# Mutations in a minibinder against a Bdellovibrio cyclic nucleotide binding protein

Target, a Bdellovibrio cyclic nucleotide binding protein or one domain of it: MFNSKASKGKKFIDQQVIKLADGEILFREGDLSREMYIVQKGAVEVFKRVDGQTMILSRIDRGSMVGEMSLLESLPRSASAQAVGETTLLMFDPGSFLLKIRRDPTFAFELMKQLSGRIRQTNEKLITLMAAEQFSKNALQEITESSL

Starting binder, 80 residues: SRRRRDFDDELLAELLRELRRAIRERFGGNEDVVRPFEALVDLLERAFYEEFADDDDDDEAAEDWRAFLRAMLEWVRSAA

Predicted starting complex, target first:
Amino acid sequence: MFNSKASKGKKFIDQQVIKLADGEILFREGDLSREMYIVQKGAVEVFKRVDGQTMILSRIDRGSMVGEMSLLESLPRSASAQAVGETTLLMFDPGSFLLKIRRDPTFAFELMKQLSGRIRQTNEKLITLMAAEQFSKNALQEITESSL
Amino acid sequence: SRRRRDFDDELLAELLRELRRAIRERFGGNEDVVRPFEALVDLLERAFYEEFADDDDDDEAAEDWRAFLRAMLEWVRSAA
């Protein structure tokens, strides 16, 4: 029995380990690479360049995944990722990802929970931005009406 | 040769179908949201068939998978 017995509980330690220095690039927007990563130490910052400006999209801390969409959906990297501080990651390519799920299906459950959480966070950010936009429109309307 | 494991594999397959249904019921108004979850379930299904494709005696493994899929299904149905 591979997944439920006598395992030392160190299954992530048996995966390929990637170490990055502060600011080192993990992957770039548009890359065709398919690996995903789990942060073991340090953090990863996800960003895009839009109109020559760097937009920080998210920060991925210890225990959280990054790059999963390219693995799951076989799409090019939608953003760039870089290390924040000295960073250690576990790497999963499509083959090792499937093998990990076979040996420990709770891995897939944790990924589903993180996906759900990211969807919730994105929705909350959108609602906040919409509320701020509505507030700015209301304030402008008050100024315009007062000046007339 | 056929064994009772074939019956247990059918129960696991049924749980995977129920999991897909639950995901669509919860997230089905937005295909961009549903798609990554469905990709993950597709990978679970591949892992399931590859784990149980052999004629090995894996009754404990099948029970572990069944318990895991039930937990995922309950979580999907109950998540706010």

The site is a helical surface where target Leu72, Phe97, Ile101, Phe109, Met112 and Ile119 form a nonpolar patch, bordered by the charged Glu73 and Arg102. The binder meets it mainly with helices 2 and 3. All structures and binding outcomes here are computed predictions, not measurements. Each variant is built from the running best and compared with it, and every mutation is in the binder.

## 1. Val41Ile + Phe48Tyr

In helix 2, Val41 only grazes target Met112, and Phe48 has no consistent target contact. With both mutations, predicted binding appears enhanced, and the variant becomes the running best. Ile41 rests against Met112, while Tyr48 stays off the target. The extra carbon of isoleucine plausibly fills a gap, although neither mutation is tested alone.

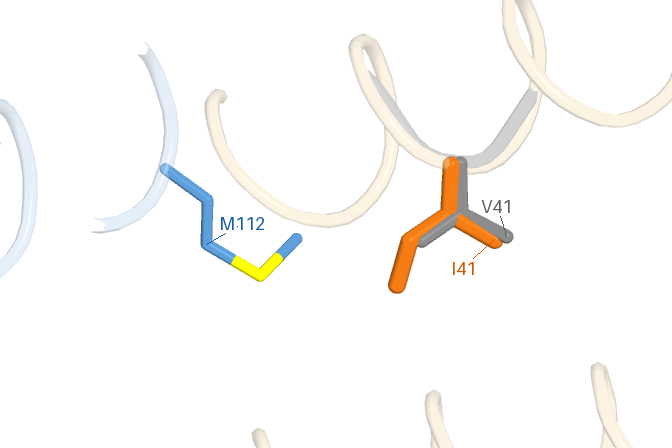
Val41Ile beside target Met112, with the old side chain in gray, the new one in orange and the target in blue. The close-ups each come from a single predicted structure, whose polar contacts are dashed; only those that persist from model to model count as bonds in the text.

## 2. Phe27Tyr

Phe27, in helix 1, lies against target Ile119. The mutation is predicted to be roughly neutral for binding and is not kept. Tyr27 preserves the contact, so the added hydroxyl seems tolerated. Elsewhere, binder Trp65 gains a hydrogen bond to the backbone of target Arg102 while binder Arg26 loses one to target Ser116, among other shifts that may cancel.

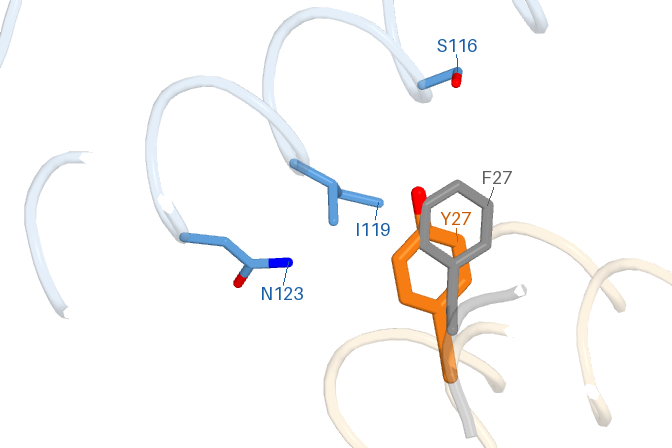
Phe27Tyr with target Ser116, Ile119 and Asn123.

## 3. Ala47Val + Ala71Ser

Ala47 in helix 2 sits against target Ile101 and Arg102, and Ala71 in helix 3 brushes target Phe109. The pair is predicted to reduce affinity sharply and is discarded. No reliable bound arrangement emerges. Branched valine may crowd a close approach, or serine may bring an unsatisfied hydroxyl to a nonpolar surface.

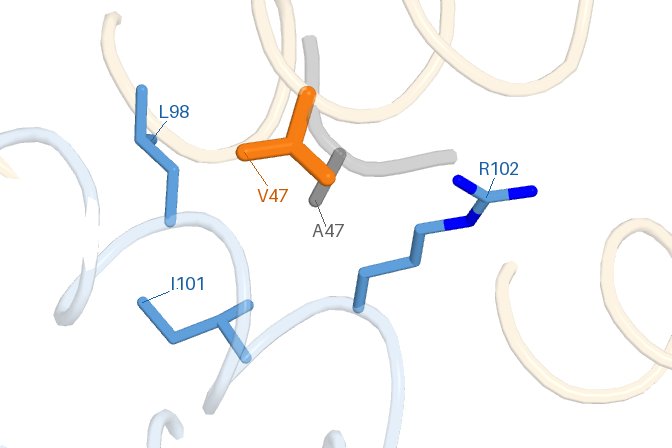
Ala47Val with target Leu98, Ile101 and Arg102.

## 4. Phe37Trp + Leu40Ile

Both positions are in helix 2. Phe37 contacts target Met112, Leu115, Ser116 and Ile119, while Leu40 contacts target Leu72, Phe97, Ala108, Leu111 and Met112. The variant is expected to bind far less tightly than the running best and is dropped. Its placement is uncertain. A larger ring or a shifted branch could disturb such enclosed positions, and this pair cannot distinguish the two.

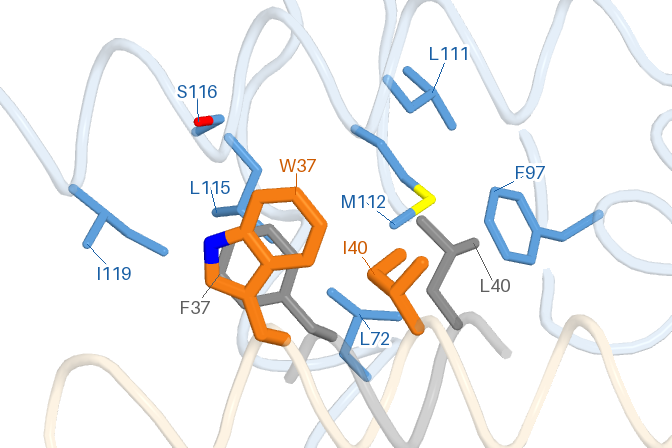
Phe37Trp + Leu40Ile among target Leu72, Phe97, Leu111, Met112, Leu115, Ser116 and Ile119.

## 5. Trp65Leu + Met72Gln

In helix 3, Trp65 covers target Ile101, Arg102 and Pro105, and Met72 meets target Phe109 and Met112. The mutations strongly disfavor complex formation in the model and are rejected. The binder no longer docks convincingly. Leucine offers less surface than tryptophan and glutamine is polar, so both could weaken the nonpolar contact.

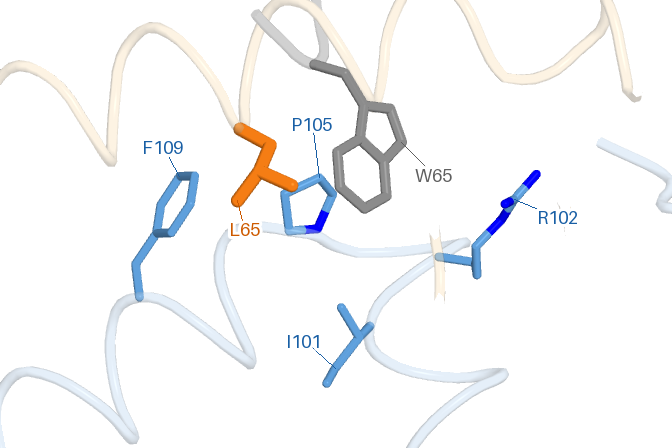
Trp65Leu with target Ile101, Arg102, Pro105 and Phe109.

## 6. Leu44Phe + Ala47Arg

Along helix 2, Leu44 touches target Ala108, and Ala47 touches target Ile101 and Arg102. The computed effect is highly detrimental, and the running best stands. No dependable complex is obtained. Both replacements add bulk where space may be short, and arginine would also bring positive charge near target Arg102.

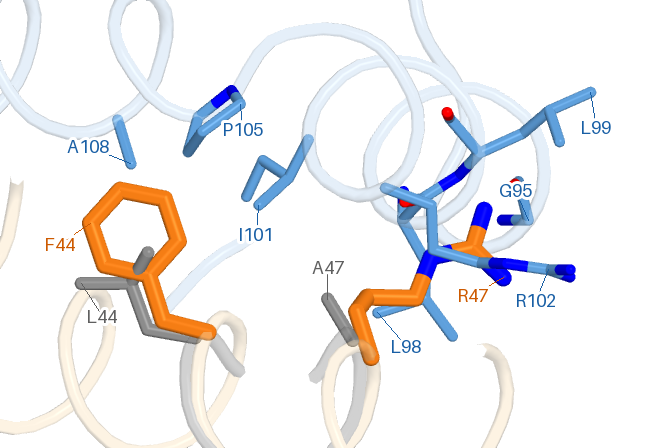
Leu44Phe + Ala47Arg laid onto the earlier design's pose, with target Leu98, Ile101, Arg102, Pro105 and Ala108.

## 7. Arg35Leu

Arg35 in helix 2 forms a salt bridge with target Glu73. With leucine here, predicted binding appears greatly diminished, and the mutation is not retained. The model cannot place the binder with confidence. Leucine cannot pair with a carboxylate, so this single change suggests that the salt bridge helps anchor the interface.

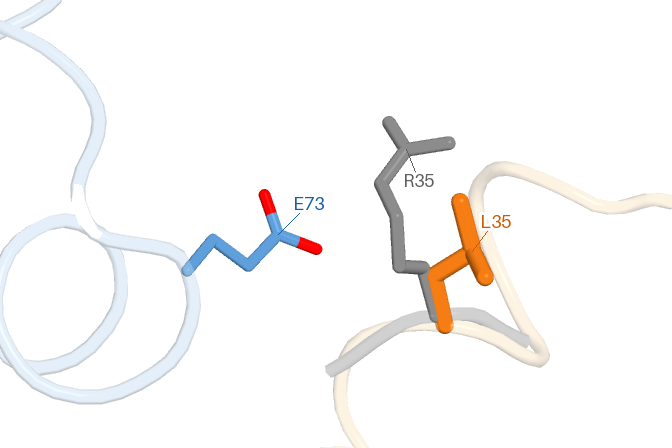
Arg35Leu opposite target Glu73.

## 8. Val33Leu + Glu51Gly

At opposite ends of helix 2, Val33 touches target Ile119 and Glu51 forms a salt bridge with target Arg102. The pair is predicted to be strongly destabilizing for binding and is set aside. Leu33 still reaches Ile119, but Gly51 hardly meets Arg102, and binder Glu50 also loses its close contact with that arginine. The lost charge pair and glycine's poor helix propensity are likely causes, though Leu33 may contribute.

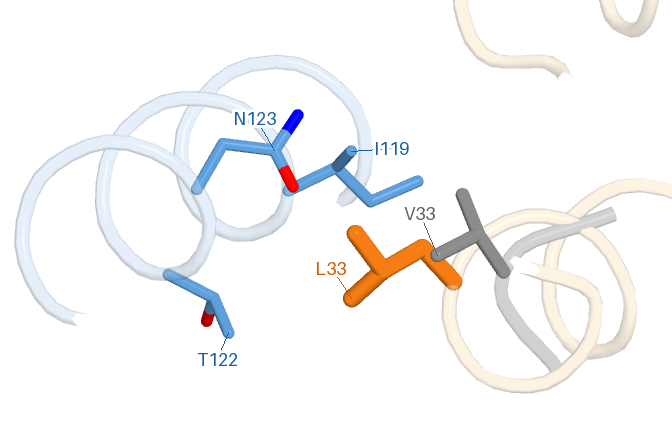
Val33Leu with target Ile119, Thr122 and Asn123.

## 9. Ala47Arg + Glu51Arg

Ala47 and Glu51, a turn apart in helix 2, both meet target Arg102, and Ala47 also touches target Ile101. The variant is predicted to have much lower affinity and is discarded. Its binding mode is unresolved. Replacing a salt bridge with two positive charges near Arg102 probably causes repulsion, and crowding at position 47 may add to it.

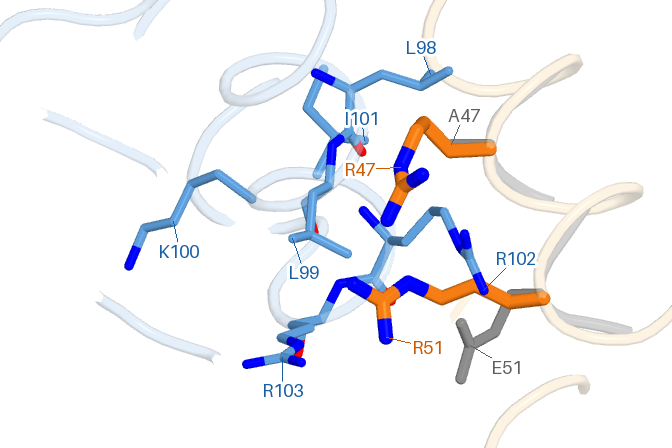
Ala47Arg + Glu51Arg laid onto the earlier design's pose, near target Leu98, Lys100, Ile101, Arg102 and Arg103.

## 10. Pro36Leu + Phe37Ile

Early in helix 2, Pro36 rests on target Met69, and Phe37 spans target Met112, Leu115, Ser116 and Ile119. This variant is expected to bind far more weakly than the running best and is dropped. No trustworthy docking results. Isoleucine may cover too little of the ring's footprint, or removing proline may reshape the start of the helix.

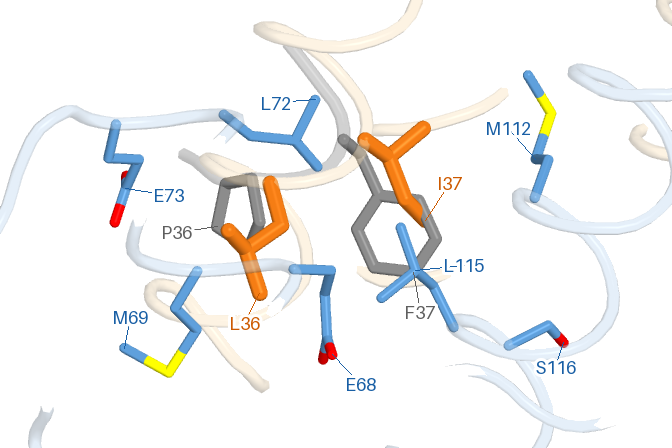
Pro36Leu + Phe37Ile with target Met69, Leu72, Met112, Leu115 and Ser116.

## 11. Arg35Tyr + Glu50Tyr

In helix 2, Arg35 pairs with target Glu73, and Glu50 lies against target Arg102. The two tyrosines are predicted to disfavor the complex heavily, and neither is kept. The bound geometry is again uncertain. As with Arg35Leu, losing the charge opposite Glu73 could be enough, so little can be concluded about Tyr50.

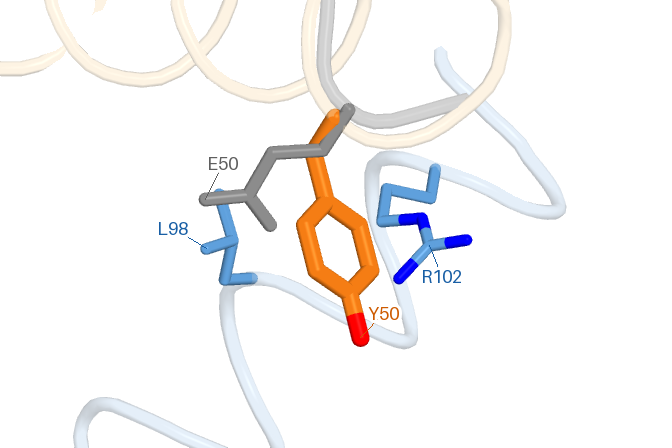
Glu50Tyr laid onto the earlier design's pose, with target Leu98 and Arg102.

## 12. Val33Ala

Val33 in helix 2 contacts target Ile119. The computed effect is essentially inconsequential, and the running best is unchanged. Ala33 still touches Ile119, which suggests that one methyl group suffices at this edge of the interface.

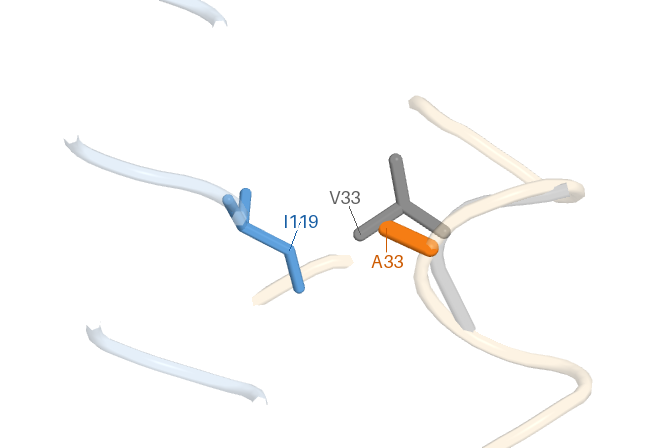
Val33Ala beside target Ile119.

## 13. Ile23Leu

Ile23 in helix 1 makes only glancing contact with target Met112. With leucine, predicted binding appears plainly diminished, and isoleucine stays. Leu23 has no consistent target contact, and binder Leu40 and Leu44 both lose touch with target Ala108. Those two losses also accompany the neutral Phe27Tyr, so the contacts do not fully explain the result.

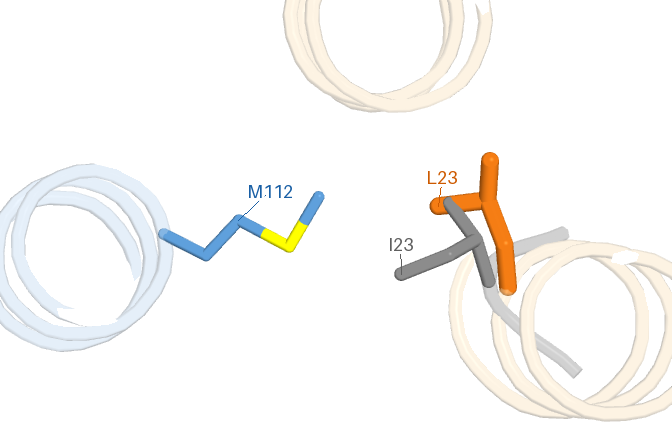
Ile23Leu near target Met112.

## 14. Leu40Ile + Leu43Phe

In helix 2, Leu40 contacts target Leu72, Phe97, Ala108, Leu111 and Met112, while Leu43 touches only target Phe97. The pair is predicted to stabilize binding and becomes the running best. Ile40 keeps every partner except Phe97, and Phe43 reaches target Leu71, Leu72, Phe97 and Leu98. The ring appears to fill a nonpolar pocket more completely, though the two mutations may work together. Since Ile40 is accommodated here, Phe37Trp becomes the likelier source of the loss in variant 4.

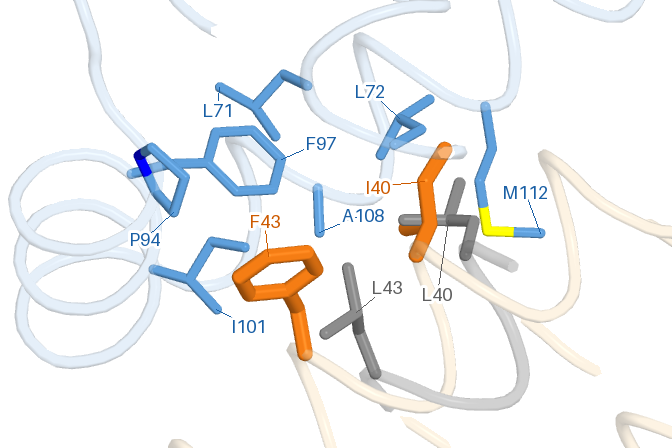
Leu40Ile + Leu43Phe among target Leu71, Leu72, Pro94, Phe97, Ile101, Ala108 and Met112.

## 15. Glu50Leu + Ala61Ser

Glu50 in helix 2 now forms a salt bridge with target Arg102, while Ala61 in helix 3 has no lasting target contact. The variant is predicted to be about neutral for affinity and is not adopted. Leu50 lies against target Leu98 and Arg102, binder Glu51 gains closer contact with Arg102, and Ser61 stays off the target. Nonpolar contact may offset the lost charge pair while Glu51 remains.

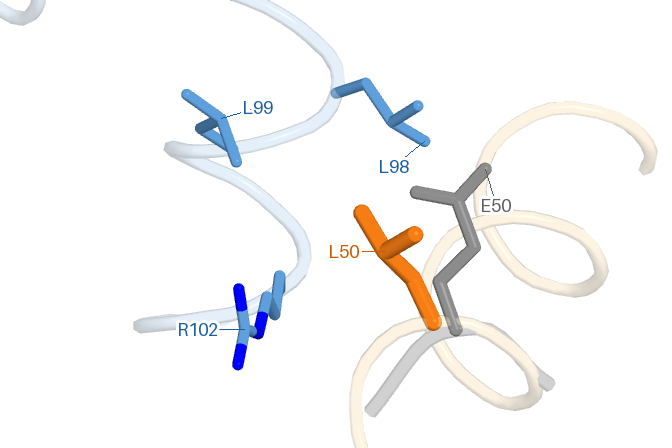
Glu50Leu with target Leu98, Leu99 and Arg102.

## 16. Phe68Ala

Phe68 in helix 3 contacts target Pro105, Thr106 and Phe109. Taken alone, the mutation is expected to give tighter binding than the running best, and it is kept. Ala68 touches only Pro105, but binder Ala71 now rests on target Phe109 and binder Trp75 regains contact with target Met112. Removing the ring may let helix 3 settle closer to the target.

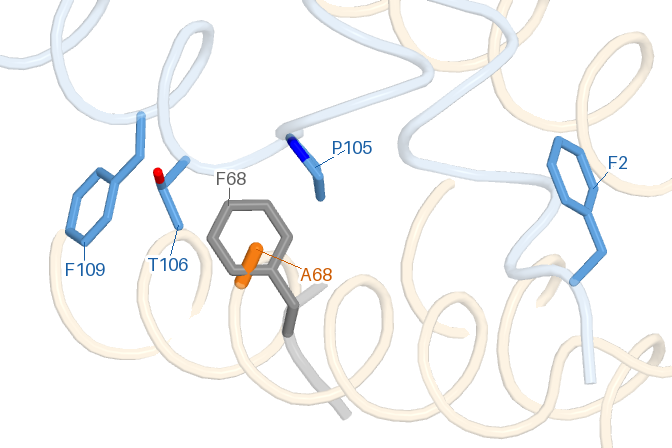
Phe68Ala with target Phe2, Pro105, Thr106 and Phe109.

## The best design

The best design carries Leu40Ile + Val41Ile + Leu43Phe + Phe48Tyr + Phe68Ala. It is predicted to bind far better than the starting binder, with a confidently modeled interface.

Final sequence: SRRRRDFDDELLAELLRELRRAIRERFGGNEDVVRPFEAIIDFLERAYYEEFADDDDDDEAAEDWRAALRAMLEWVRSAA

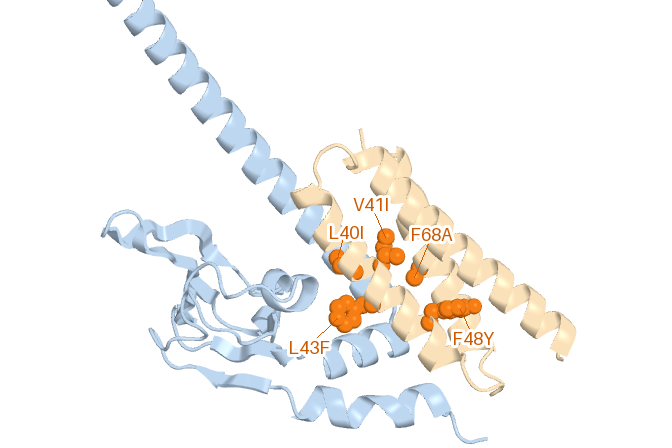
The final complex, with the target in pale blue, the binder in pale orange and the side chains that differ from the start as orange spheres.

## What the target wants

The predictions favor a closely fitted nonpolar face on binder helix 2: Phe37, Ile40 and Ile41 around target Met112, and Phe43 in the pocket lined by target Leu71, Leu72, Phe97 and Leu98. On helix 3, they favor a small side chain at position 68 and retaining Trp65, Met72 and Trp75 over the surface from target Ile101 to Ser116. At the edges, they favor a positive Arg35 opposite target Glu73 and a negative Glu51 opposite target Arg102. Binder positions 27, 33 and 50 tolerate some variation.

The predictions argue against removing the charge at binder position 35 or replacing Ile23 with leucine. With less certainty, because the evidence comes from paired mutations, they also discourage enlarging Ala47, replacing Phe37, losing Glu51, stripping nonpolar surface from positions 65 and 72, and placing positive charge near target Arg102.